How do you grip a surface where greasy side chains sit right beside charged ones? That is the problem at this site on an XRE family transcriptional regulator from Bacteroidales. Its helices and loops mix hydrocarbon, acids and bases, and any polar group that a binder covers needs a replacement for the water it loses.

The target sequence is: MTINERFGKIIRILYGGNKSAFASAIGVTPSVVDNITGKRQGNPSFEVIEKVSALAEVNIEWLITGKGEAFDFRSEEERRAQDIRRTSEVEIKLIEMLSTKDDTIRQQAEDIGRLKERINQLERRLEKTAGGANIEHTANAG

The starting design, a 65-residue minibinder that meets it with two helices, is: GPSLAQLEARIRKRAERKRDIRKFLASGDVSREDREEYYRTLRYLDEEDERDRREMRRLRRRRRR

All structures and effects on binding here are computed predictions, not measurements.

The first candidate modifies the binder through R17E/D34P, and its predicted affinity falls sharply. In the starting design, R17 on helix 1 hydrogen-bonds to the backbone of target L14, rests against target Y15 and forms a salt bridge with target E57. D34, on helix 2, lies against target I13. The variant has no reliable placement. Glutamate could repel E57 and proline could distort the helix, but this pair cannot separate the effects.

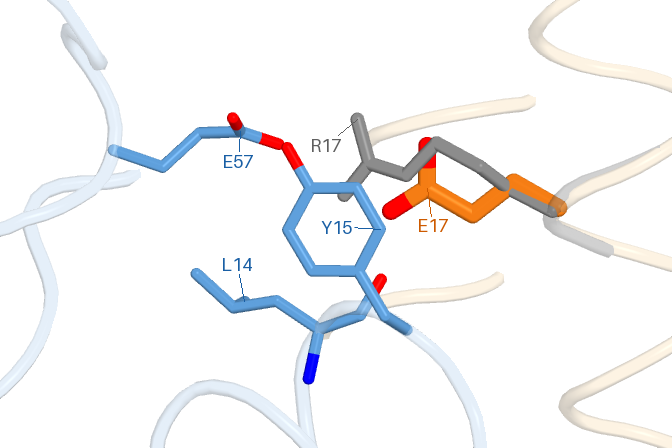
R17E overlaid on the earlier pose near target L14, Y15 and E57, with the old side chain gray, the new one orange and target residues blue. In every panel, a dashed line is a polar contact in that particular model; some don't hold up in repeat predictions, and the text doesn't count them.

For this binder, R17W greatly hinders predicted binding, leaving no convincing complex. Tryptophan offers plenty of surface for target Y15, but its rigid, neutral ring probably cannot replace a flexible arm that delivers positive charge to target E57.

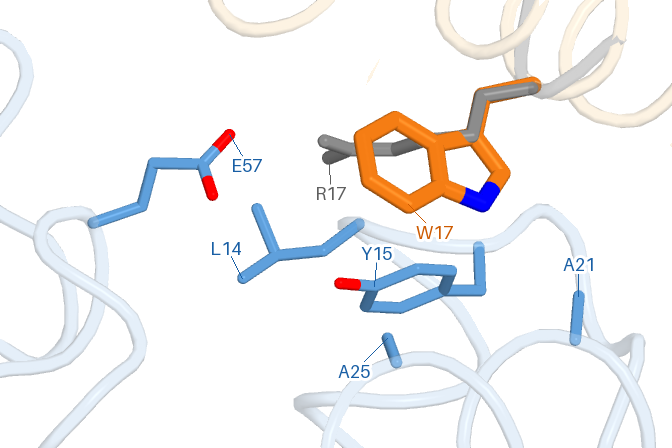
R17W overlaid on the earlier pose, with target L14, Y15, A21, A25 and E57.

Against the target, D20N makes for a worse predicted binder. D20, on helix 1, sits against target N18 and hydrogen-bonds to it, whereas asparagine only grazes target Y15, G16 and N18. The two side chains are nearly the same shape, which suggests that the charged carboxylate is the better hydrogen-bond acceptor here.

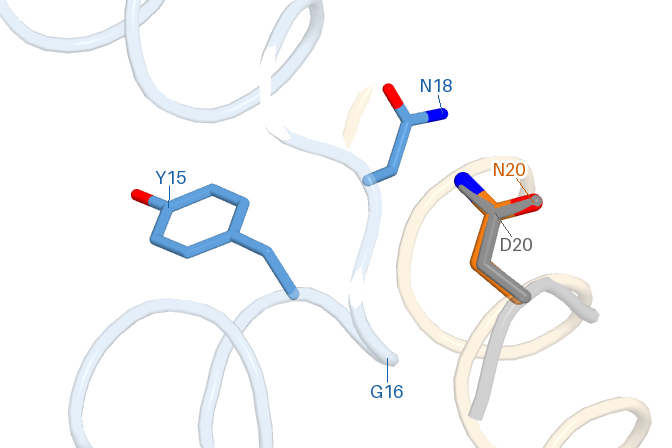
D20N beside target Y15, G16 and N18.

Compared with the best design so far, still the starting one, E48K/R51E ranks about equally for predicted binding. On helix 2, E48 only skims target S75 and E76, and the new lysine lands near the like charge of target R79. Binder position 51 goes from resting on S75 to brushing S75 and E76. This edge of the interface seems tolerant, although the two charge reversals could be offsetting each other.

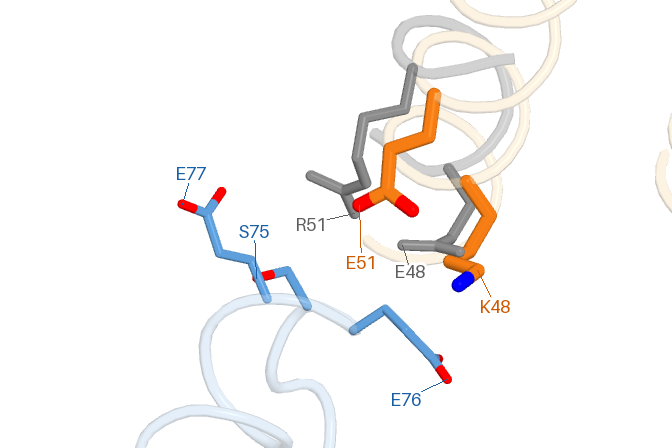
E48K/R51E with target S75, E76 and E77.

With I21E, the binder's modelled affinity drops steeply. I21, on helix 1, lightly touches the target from I13 to G16, and glutamate adds a hydrogen bond to the backbone of target Y15. That gain does not explain the result. Possibly, stripping water from a charge beside this largely nonpolar stretch costs more than the bond repays.

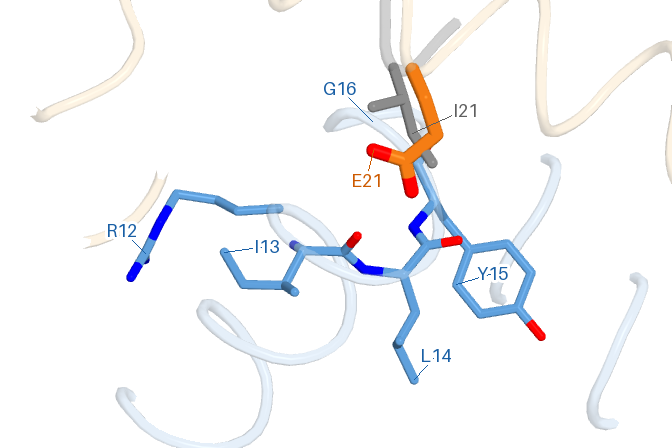
I21E alongside target residues R12 through G16.

R17I/R51E is computed to hinder binding severely. The binder has no dependable pose in which to replace the contacts of R17 with target L14, Y15 and E57, or of R51 with target S75. Isoleucine's side chain can form neither a hydrogen bond nor a salt bridge, and R51E is tolerated alongside E48K, so R17I is the likelier cause, though it is not tested alone.

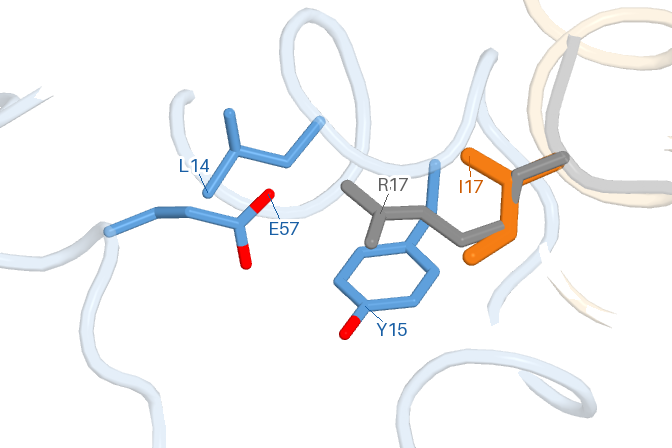
R17I overlaid on the earlier pose, with target L14, Y15 and E57.

R17H makes for a far worse binder in the prediction, with no clear docking position. Histidine can donate a hydrogen bond, but it is shorter than arginine and mostly neutral, so it probably cannot serve both the target's L14 backbone and E57.

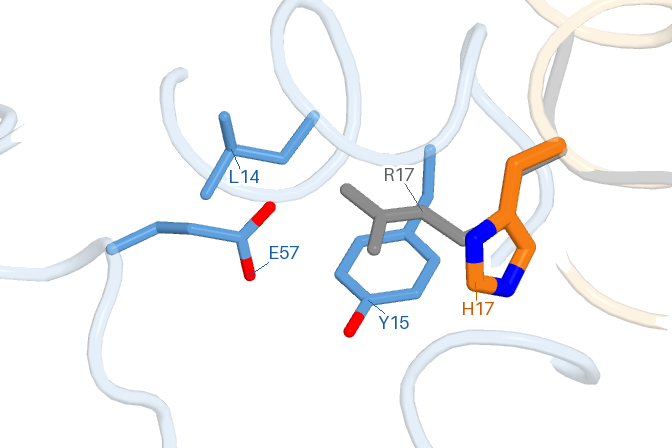
R17H overlaid on the earlier pose, with target L14, Y15 and E57.

Set against the best design so far, E37L ranks higher for predicted binding. E37, on helix 2, forms a salt bridge with target K9 and touches target I13. Leucine gives up the bridge, keeps I13 and reaches target F71, while binder Y38 loses its hydrogen bond to the backbone of target R12. Exposed salt bridges often contribute little because water competes for both partners, so covering nonpolar surface is plausibly the better trade. E37L is carried forward.

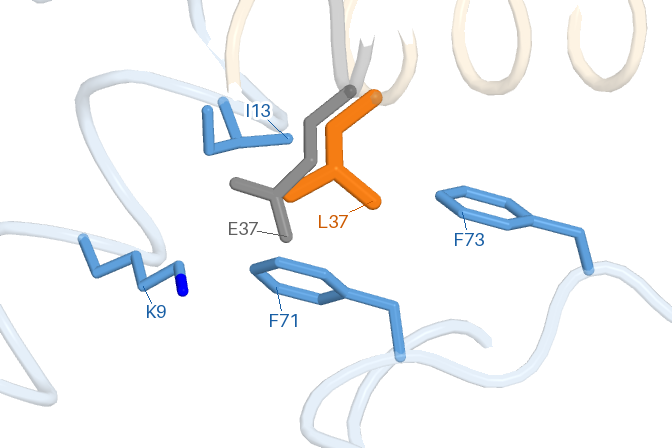
E37L among target K9, I13, F71 and F73.

Add T41E to that design, and expected affinity falls a long way. T41, on helix 2, nestles against target L14 and F73, while glutamate contacts target I13 and F73. The change spreads: binder R17 leaves target Y15 and E57, and binder D20 loses its hydrogen bond to target N18. New links from binder R17 to the target's I13 backbone, binder E33 to target K9 and binder R40 to target E69 do not compensate. A longer, charged side chain in this greasy spot appears to shift the whole interface.

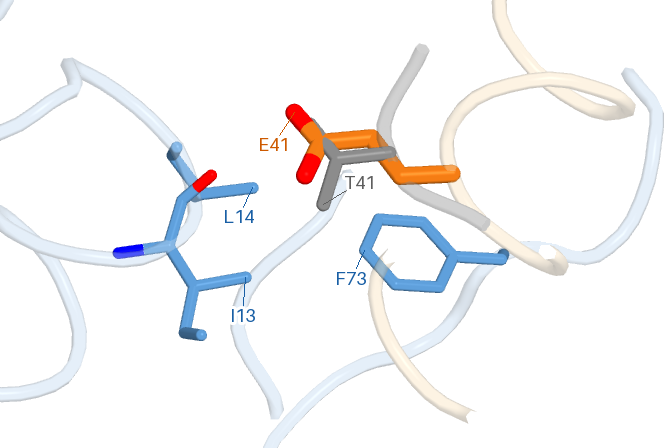
T41E with target I13, L14 and F73.

On its own, R17E strongly hinders the predicted binding of the E37L design. Arginine's contacts with target L14, Y15 and E57 give way to an uncertain placement. The charge reversal is therefore damaging even without D34P, presumably in part because it sets one acid opposite another.

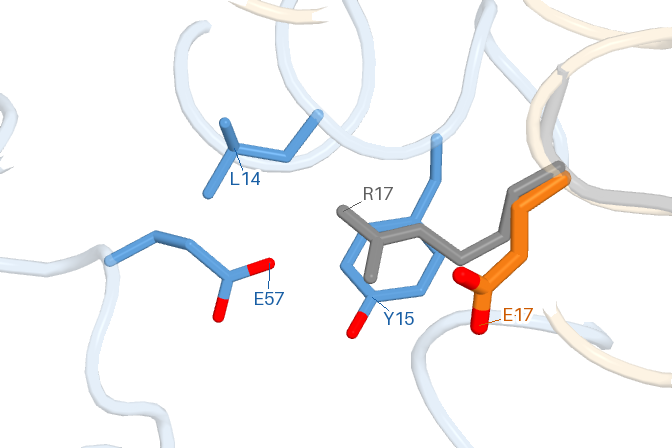
R17E overlaid on the earlier pose, with target L14, Y15 and E57.

R17N is predicted to make a much weaker binder, again without a settled pose. Asparagine is polar, but it lacks the reach and charge that seem to let arginine lie along target Y15 while engaging target L14 and E57.

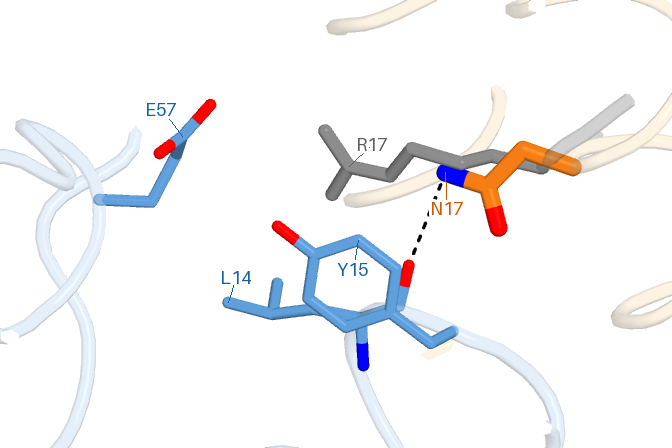
R17N with target L14, Y15 and E57.

Next to the best design so far, K13D/D34G ranks far lower for computed binding. Binder K13, on helix 1, has no lasting contact with the target, while D34 lies against target I13. The variant cannot be placed reliably, so the contacts say little about why. Glycine removes a side chain and may loosen helix 2, and aspartate reverses a charge one turn from binder R17. Either or both could be responsible.

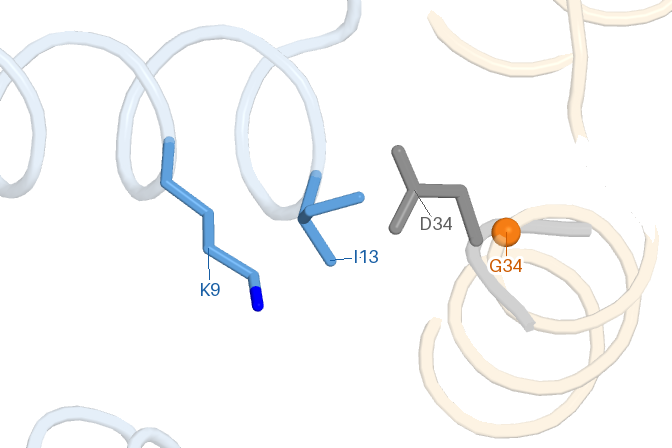
D34G overlaid on the earlier pose, with target K9 and I13.

With R51Y, the binder's predicted affinity holds roughly steady. In the E37L design, R51 only brushes target E76. Tyrosine lies against target E76, E77 and R80 and hydrogen-bonds to R80. Binder E48 also gains a hydrogen bond to the backbone of target E76, and binder R54 a salt bridge with target E77, while binder T41 loses touch with target F73. The gains at this polar edge may be worth little, or may be cancelled by that loss. R51 stays.

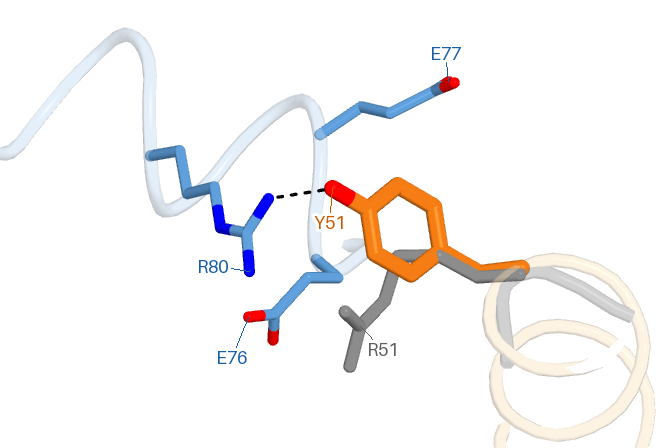
R51Y with target E76, E77 and R80.

For this binder, Y38Q helps modelled binding. Y38, on helix 2, leans on target R12 and I13. Glutamine keeps the I13 contact and restores the hydrogen bond to the R12 backbone that disappears with E37L. On helix 1, binder D20 settles against target N18, and binder I21 against target G16. A slimmer, more flexible donor may let both helices seat more closely. Y38Q is carried forward with E37L.

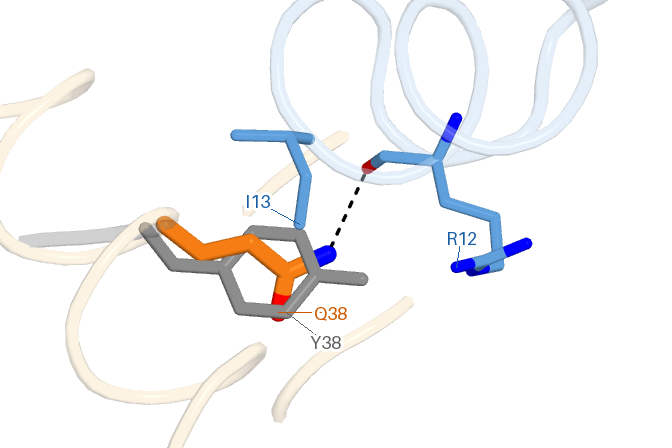
Y38Q beside target R12 and I13.

E36P makes for an essentially unchanged binder in the prediction. Neither glutamate nor proline at this helix 2 position keeps a steady hold on the target, though neighboring binder L37 loses its contact with target F71. Proline usually strains a helix, and the contacts do not explain why it costs so little here. The substitution is not kept.

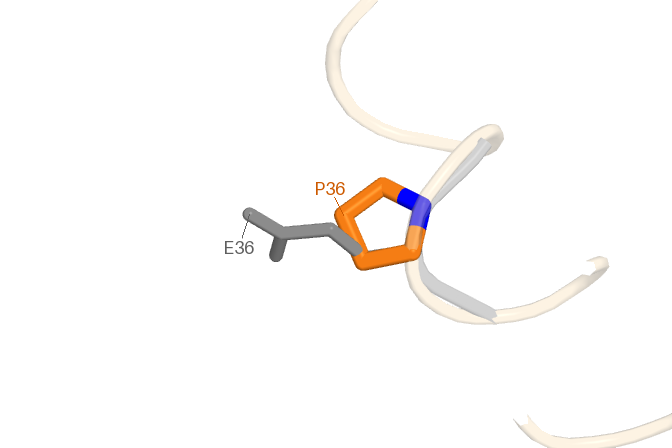
E36P, with no target residue close enough to be drawn.

Compared with the best design so far, F24A/E47R ranks higher for predicted binding. F24, on helix 1, covers target R12 and G16, and alanine keeps only G16. E47, on helix 2, has no consistent partner on the target, whereas arginine hydrogen-bonds to the backbone of target F73. Binder R51 also gains a salt bridge with target E76, while binder I21 slips off target G16. The benefit could come from less bulk, the new polar links or both, since neither substitution is tried alone. Both are kept.

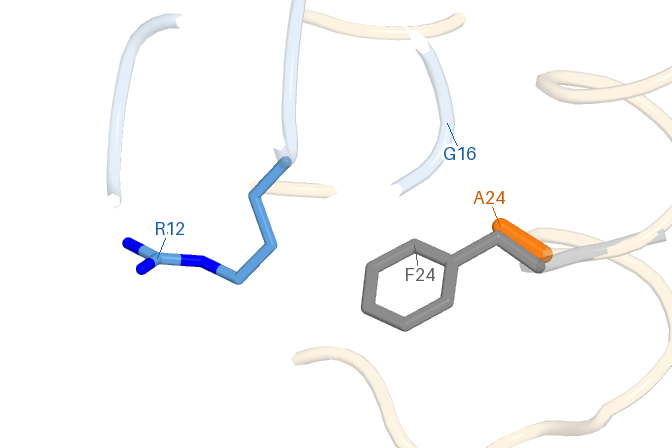
F24A beside target R12 and G16.

The best design overall carries F24A/E37L/Y38Q/E47R. It ranks far above the start for predicted binding, and its interface is modelled with confidence. Its sequence is: GPSLAQLEARIRKRAERKRDIRKALASGDVSREDRELQYRTLRYLDREDERDRREMRRLRRRRRR

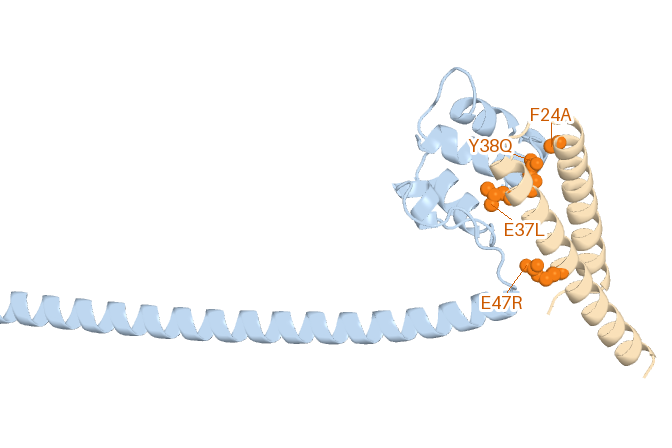
The final complex, with the target pale blue, the binder pale orange and the side chains that differ from the start as orange spheres.

So what does this target want? On binder helix 1, the predictions favor arginine at 17, long and positive enough to join the target's L14 backbone, Y15 and E57. They also favor aspartate over asparagine at 20, facing target N18, and nonpolar isoleucine over an acid at 21.

On helix 2, they favor leucine at 37 against target I13 and F71, glutamine at 38 to bond with the target's R12 backbone, and compact, uncharged threonine at 41 beside target L14. Alanine at 24 and arginine at 47 are supported only as a pair. Binder D34, R40 and Y44 line the interface too, but none is tested alone, and position 51 seems permissive.

The predictions argue against replacing R17 or pushing acids into the greasy patch from positions 21 and 41. They also caution against treating every new hydrogen bond or salt bridge as progress: here, matching each side chain to the surface beneath it appears to matter more.